Researcher: How does a minibinder grip a site where exposed loop backbone needs hydrogen-bond partners and arginines lie among greasy side chains? The target is the N-terminal region of a Streptomyces bifunctional DNA primase/polymerase.

Its sequence is: MNPTLTHTDADLSDLILGPLELGWLRPTGRVPDVLLAWENGALGEVPAGLAWDVVRLPTGVAYETVRRLRTARAPLGPVLATPLGVDFLVTPGSADGWDAPGSARLPDRTLVLLPHPDYFEPRHLGNRSWIVRPATGALTEGPALRDAYALARATAQTTR

The starting binder is: MDDDFGFSLDPEGVGFVAFSYLTNEVARRLGISLSRAEQIMLNGPQSDEEREALREALEAFREYLAERLSPEDLAEAEEALRAYVDERWPGLLQ

Here is the predicted structure of the unmutated complex.
Amino acid sequence: MNPTLTHTDADLSDLILGPLELGWLRPTGRVPDVLLAWENGALGEVPAGLAWDVVRLPTGVAYETVRRLRTARAPLGPVLATPLGVDFLVTPGSADGWDAPGSARLPDRTLVLLPHPDYFEPRHLGNRSWIVRPATGALTEGPALRDAYALARATAQTTR
Amino acid sequence: MDDDFGFSLDPEGVGFVAFSYLTNEVARRLGISLSRAEQIMLNGPQSDEEREALREALEAFREYLAERLSPEDLAEAEEALRAYVDERWPGLLQ
Repeated sequence: MNPTLTHTDADLSDLILGPLELGWLRPTGRVPDVLLAWENGALGEVPAGLAWDVVRLPTGVAYETVRRLRTARAPLGPVLATPLGVDFLVTPGSADGWDAPGSARLPDRTLVLLPHPDYFEPRHLGNRSWIVRPATGALTEGPALRDAYALARATAQTTR
Repeated sequence: MDDDFGFSLDPEGVGFVAFSYLTNEVARRLGISLSRAEQIMLNGPQSDEEREALREALEAFREYLAERLSPEDLAEAEEALRAYVDERWPGLLQ
């Protein structure tokens, strides 16, 4: 890549809203509505189950779960902190039969509230902040999430 | 085809599903935004109108569960839901 274009233009990329990576969102059929909400400074409303399933984990264990997924080099999709818990966007069907203690796969058609991807720590909109920004269209796999969550729970129980 | 239920039947798992479902229902019943409904849910209902909307939303959620769970799982889920509701919104069901 041209160093002048790429590195010194990091400020330019920050100054313009570069193209959003919407590959994660496009299959939902909700892009126009979500973009309109974001343009108005509001949260997008998208039903779970259209393009990805949603698994909600308790906040106290979710960050360690992300760390374990990264360490395992597992595919890691968008992860959103919410006031209800931490939502993981997962490959459709991959969390079928989810029964891990203290957690849930949200039912199909549950509306989830999604801030613009630029709201990542320390920025929040509607008490929401992306922990893992939706960028590449990658999604987390349910089995890997379940394994990472189980280990994160075990670690939380043995530490103070 | 799809099994809509992939959550643990303990109060936390049931609560995660219930909270989102109830927020949507409260918003619809009161004619308010999802964000305002969420604040009512997080802070607890503060008026008779809000309490009634939440009670009606809870009944709708129980019907939703009844359509999808075996009788054994439904009994467990309803027990967990009661525990979650009593902890989250004390006195709502009195």

Modeller: Every structure and binding outcome here is computed rather than measured. Each round swaps residues in the baseline, the best binder so far.

Researcher: With F7→L, V17→A and E38→A, which way does binding move?

Modeller: Sharply downward, most likely, and no reliable pose emerges. In the baseline, loop residue F7 rests against target A104, V17 in helix 1 meets target P107, and E38 in helix 2 forms a salt bridge with target R128. Trimming any of them could be responsible.

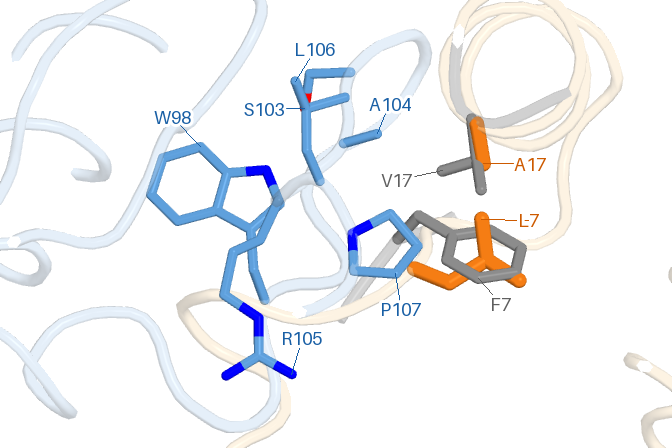
F7→L and V17→A overlaid on the earlier pose near target A104 and P107, with old side chains gray, new ones orange and target residues blue. Each close-up shows one of several predicted models, with close polar atoms joined by dashes; some don't hold up in repeat predictions, and the text doesn't count them.

Researcher: How does F5→P with L22→A fare?

Modeller: Better, by prediction, so it becomes the baseline. Loop position 5 still just grazes target R105, and position 22 in helix 1 makes no lasting contact either way. Binder D4 gains contact with target G97. Proline may stiffen the loop, but neither swap is isolated.

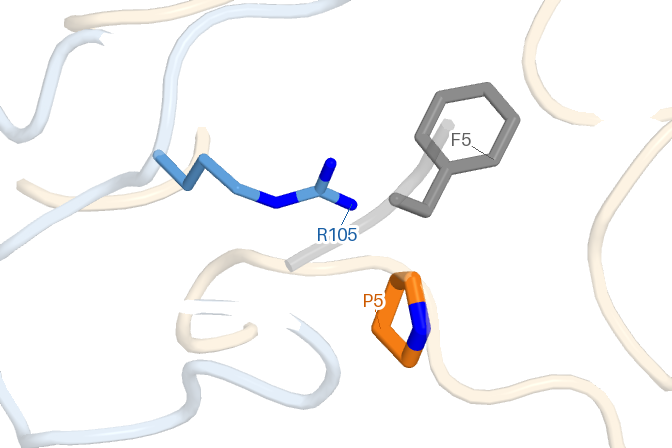
F5→P beside target R105.

Researcher: How do D10→H, S35→A and E38→K change binding?

Modeller: They are predicted to erode it severely, leaving no dependable pose. Binder D10 normally hydrogen-bonds to target G102's backbone, while S35 skims target L43 and L113. Lysine facing target R128 would turn attraction into repulsion, one plausible cause.

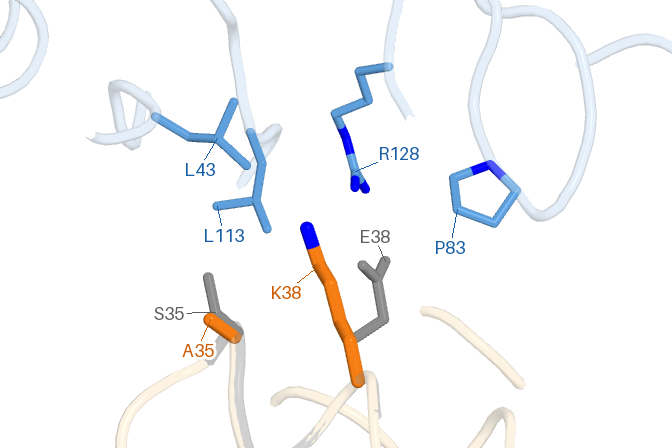
E38→K and S35→A overlaid on the earlier pose near target L43, L113 and R128.

Researcher: Do E12→R, L34→E and E38→G give better affinity?

Modeller: No, far poorer predicted affinity, with placement uncertain. Binder E12 ordinarily lies against target G102, and L34 against target E45, L111 and L113. Glutamate at 34 would put charge beside an acid and two leucines, while glycine removes the salt bridge.

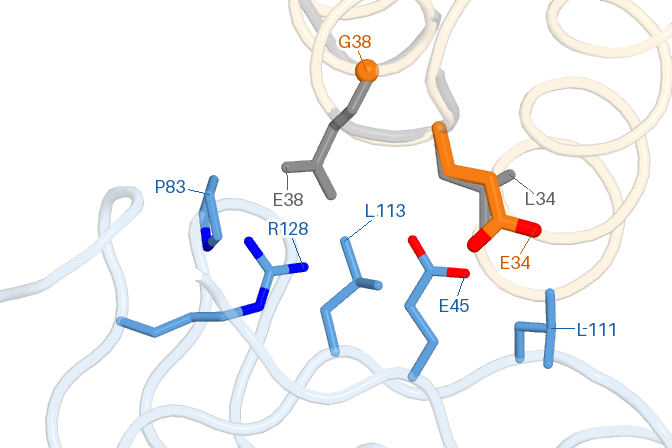
L34→E and E38→G overlaid on the earlier pose near target E45, L111, L113 and R128.

Researcher: Would S8→Y count as affinity-maturing?

Modeller: No, it erodes modelled affinity. The loop serine nestles against target P101 and hydrogen-bonds to the backbone of target A100, G102 and S103. Tyrosine meets target D99 instead, and binder G6 and F7 lose their backbone bonds to target R105 and W98. The ring seems too bulky here, and gains such as a salt bridge from binder E12 to target R153 don't compensate.

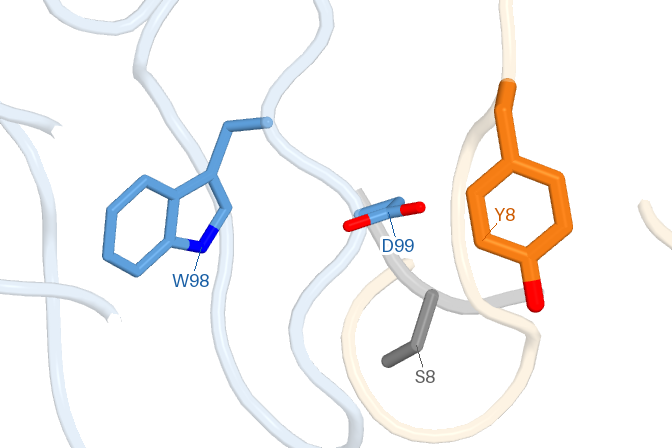
S8→Y near target W98 and D99, with the old binder overlaid on the new pose.

Researcher: If the baseline acquires V17→I, where does binding go?

Modeller: Far downward, most likely. Valine touches target P107, and isoleucine also reaches target A104 and L106. Added contacts alone don't explain the loss, though crowding might.

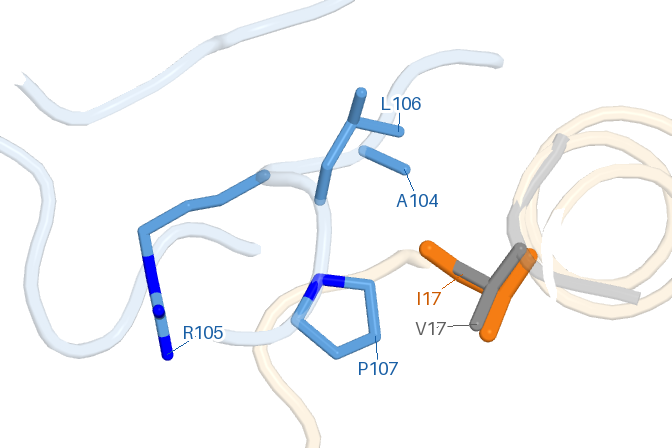
V17→I beside target A104, L106 and P107.

Researcher: How does F7→L with F19→Y compare?

Modeller: It fares worse in the predictions. Position 7 keeps its backbone bond to target W98 but loses target A104. Position 19 in helix 1 still meets target L84, and binder N24 gains target L111. Losing the ring at 7 may matter, but so may the added hydroxyl.

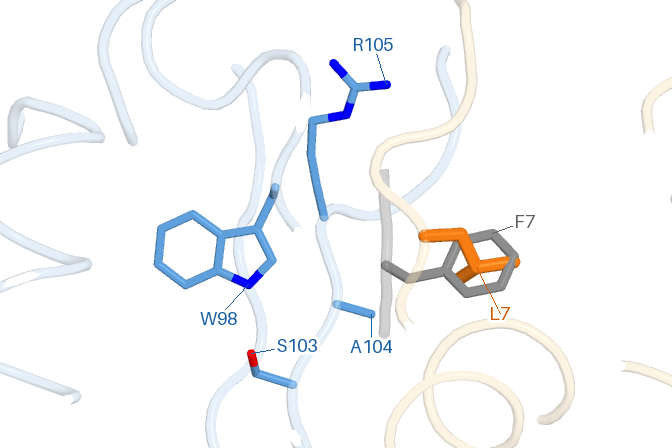
F7→L near target W98 and A104.

Researcher: What do P5→Y, F19→W and Y64→F do to binding?

Modeller: They are expected to erode it badly, and no convincing complex forms. The loop loses its proline, a larger ring must fit by target L84, and Y64 in helix 3, which leans on target P107, loses its hydroxyl. Their effects can't be separated.

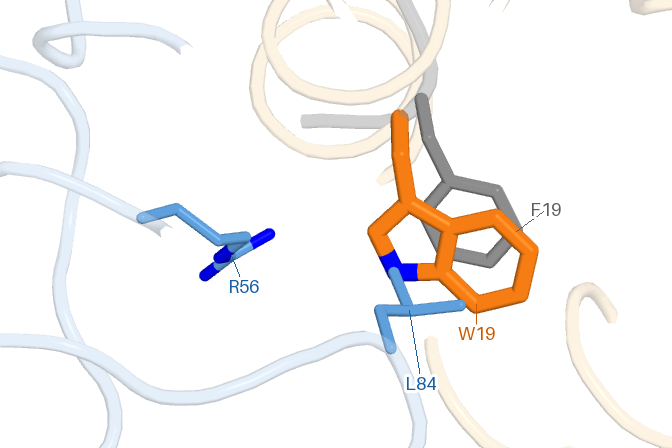
F19→W near target R56 and L84.

Researcher: Does D73→N improve on the baseline's affinity?

Modeller: Yes, predicted affinity is far better, and this becomes the baseline. Neither residue at this helix 4 position steadily touches the target. Binder D4 now hydrogen-bonds to the backbone of target G97 instead of resting against it, but the contacts don't explain so large a gain.

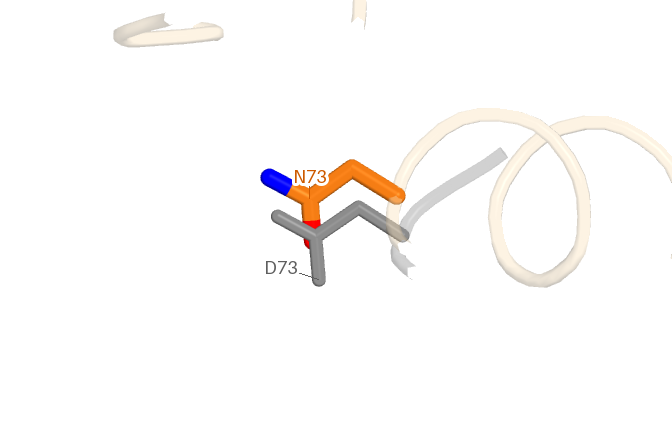
D73→N, with no target residue close enough to draw.

Researcher: Would F16→A, Y21→F and E76→A mature affinity?

Modeller: Yes, computed affinity improves, and all three carry forward. In helix 1, F16 spreads across target R56, L57, P58, S103 and A104. Alanine keeps only R56, adding a hydrogen bond through its own backbone. Binder positions 21 and 76 stay off the interface. A smaller residue may let the helix settle, though no single swap earns the credit.

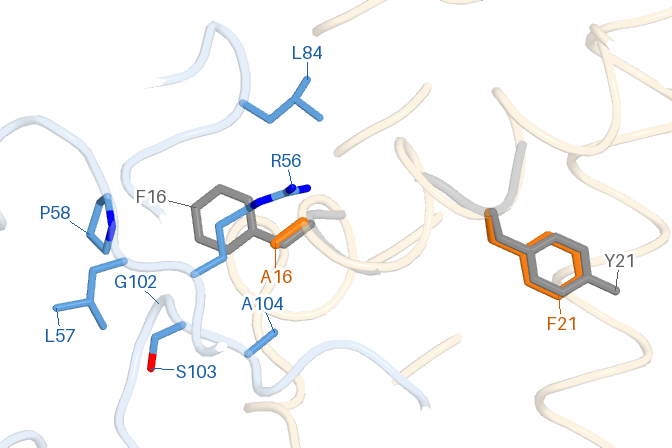
F16→A and Y21→F, with target R56, P58 and A104.

Researcher: Which direction does binding take with S35→A and Y64→I?

Modeller: Steeply downward, in the prediction. Alanine still brushes target L113, but isoleucine loses target P107, and binder A16 lets go of target R56. Tyrosine's reach may help seat the binder, although S35→A could contribute.

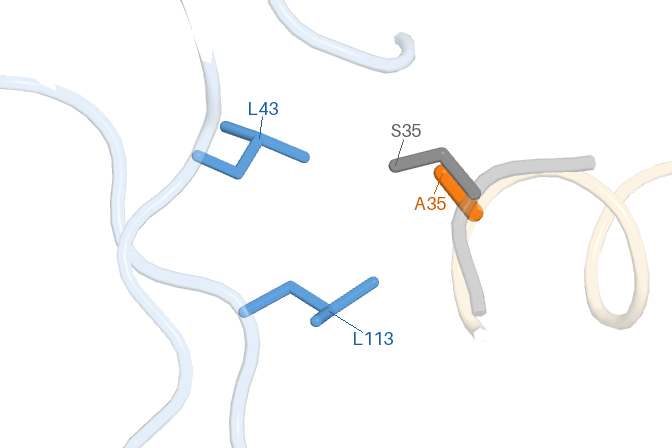
S35→A near target L43 and L113.

Researcher: How do F7→A, S8→P and S20→I fare?

Modeller: Far worse by prediction, with no trustworthy pose. Alanine removes the ring beside target A104, proline lacks serine's hydroxyl and backbone NH for bonding to the target loop, and isoleucine cannot reproduce the hydrogen bond from binder S20 to target R56.

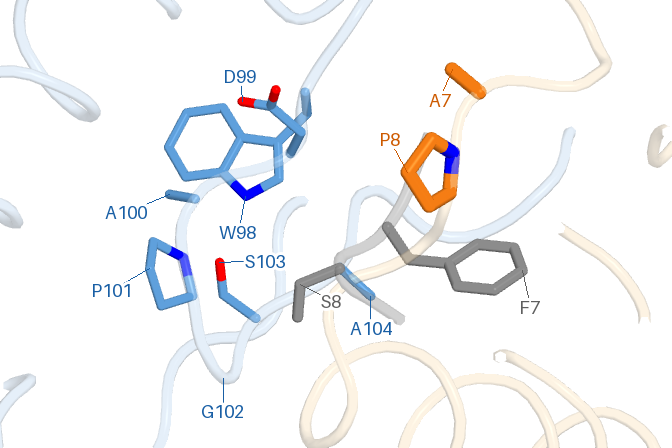
S8→P and F7→A overlaid on the earlier pose along target W98 through A104.

Researcher: How do D4→E, S20→G and L34→Y affect binding?

Modeller: They leave predicted binding about as is, so the baseline stays. Position 4 loses its hydrogen bond to target G97, and positions 20 and 16 lose theirs to target R56. Tyrosine still covers target L111 and L113. Either those bonds are dispensable or the swaps offset one another.

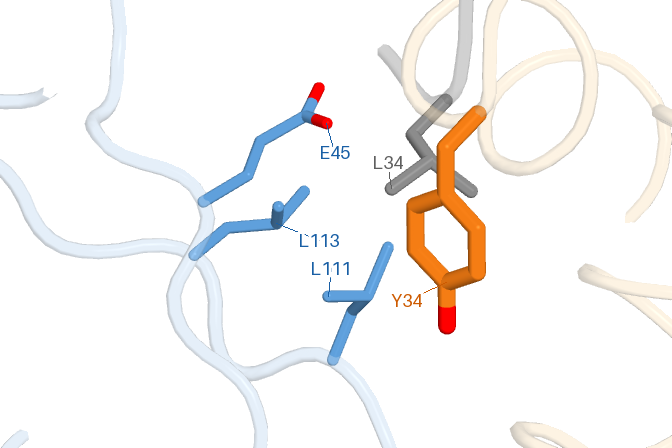
L34→Y near target E45, L111 and L113.

Researcher: Is affinity better with D4→M, E12→L and E38→K?

Modeller: No, it is predicted to be far poorer, and the pose is unresolved. Three acids disappear, from beside target G97, G102 and R128 respectively. Repulsion between lysine and that arginine is again plausible but unproven.

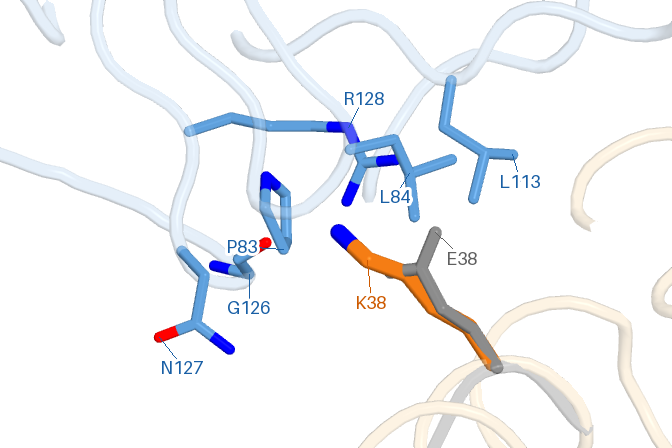
E38→K overlaid on the earlier pose near target P83 and R128.

Researcher: Is P5→V with V17→L affinity-maturing?

Modeller: No, modelled affinity drops greatly. Position 5 still skims target R105. Leucine reaches target L106 as well as P107, while binder A16 loses target R56 and binder S8 loses a hydrogen bond to target S103. As with isoleucine, extra bulk at 17 may unsettle the fit, though proline's removal could matter too.

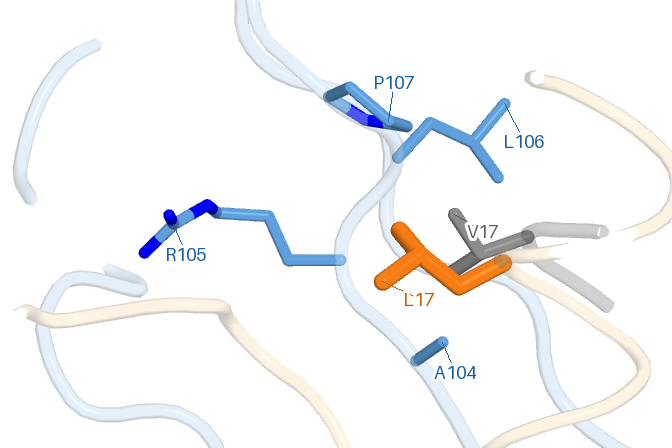
V17→L beside target L106 and P107.

Researcher: Where would Y64→K move binding?

Modeller: Far downward, most likely, with no credible pose. Tyrosine offers target P107 a flat aromatic surface, which a flexible, charged lysine presumably cannot replace.

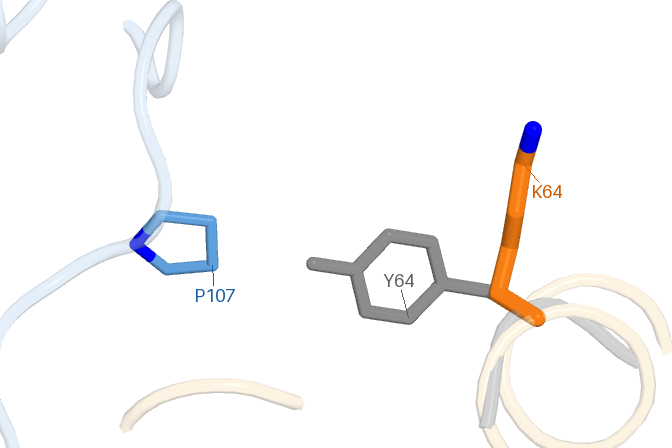
Y64→K overlaid on the earlier pose beside target P107.

Researcher: Which design is best overall?

Modeller: The one carrying F5→P, L22→A, D73→N, F16→A, Y21→F and E76→A, predicted to bind far better than the start, with a confidently modelled interface.

Its sequence is: MDDDPGFSLDPEGVGAVAFSFATNEVARRLGISLSRAEQIMLNGPQSDEEREALREALEAFREYLAERLSPENLAAAEEALRAYVDERWPGLLQ

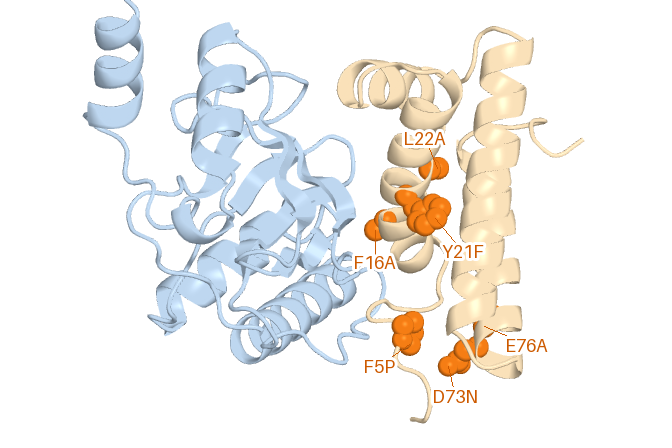
The final complex, with the target pale blue, the binder pale orange and side chains changed from the start as orange spheres.

Researcher: So what does this target want from a binder?

Modeller: The predictions favor a binder loop that pairs with the target's backbone through G6, F7 and a small, hydrogen-bonding S8. They also favor compact V17 and aromatic Y64 against target P107. Single swaps argue against tyrosine at 8, isoleucine at 17 and lysine at 64.

Combined swaps suggest, less firmly, keeping phenylalanine at binder positions 7 and 19, acidic E38 opposite target R128, and an uncharged, greasy residue at 34 over target L111 and L113. Alanine at 16 suits the best design, and asparagine at 73 helps from outside the interface. Avoid adding bulk merely to touch more of the target, since extra contacts here can accompany much weaker predicted binding.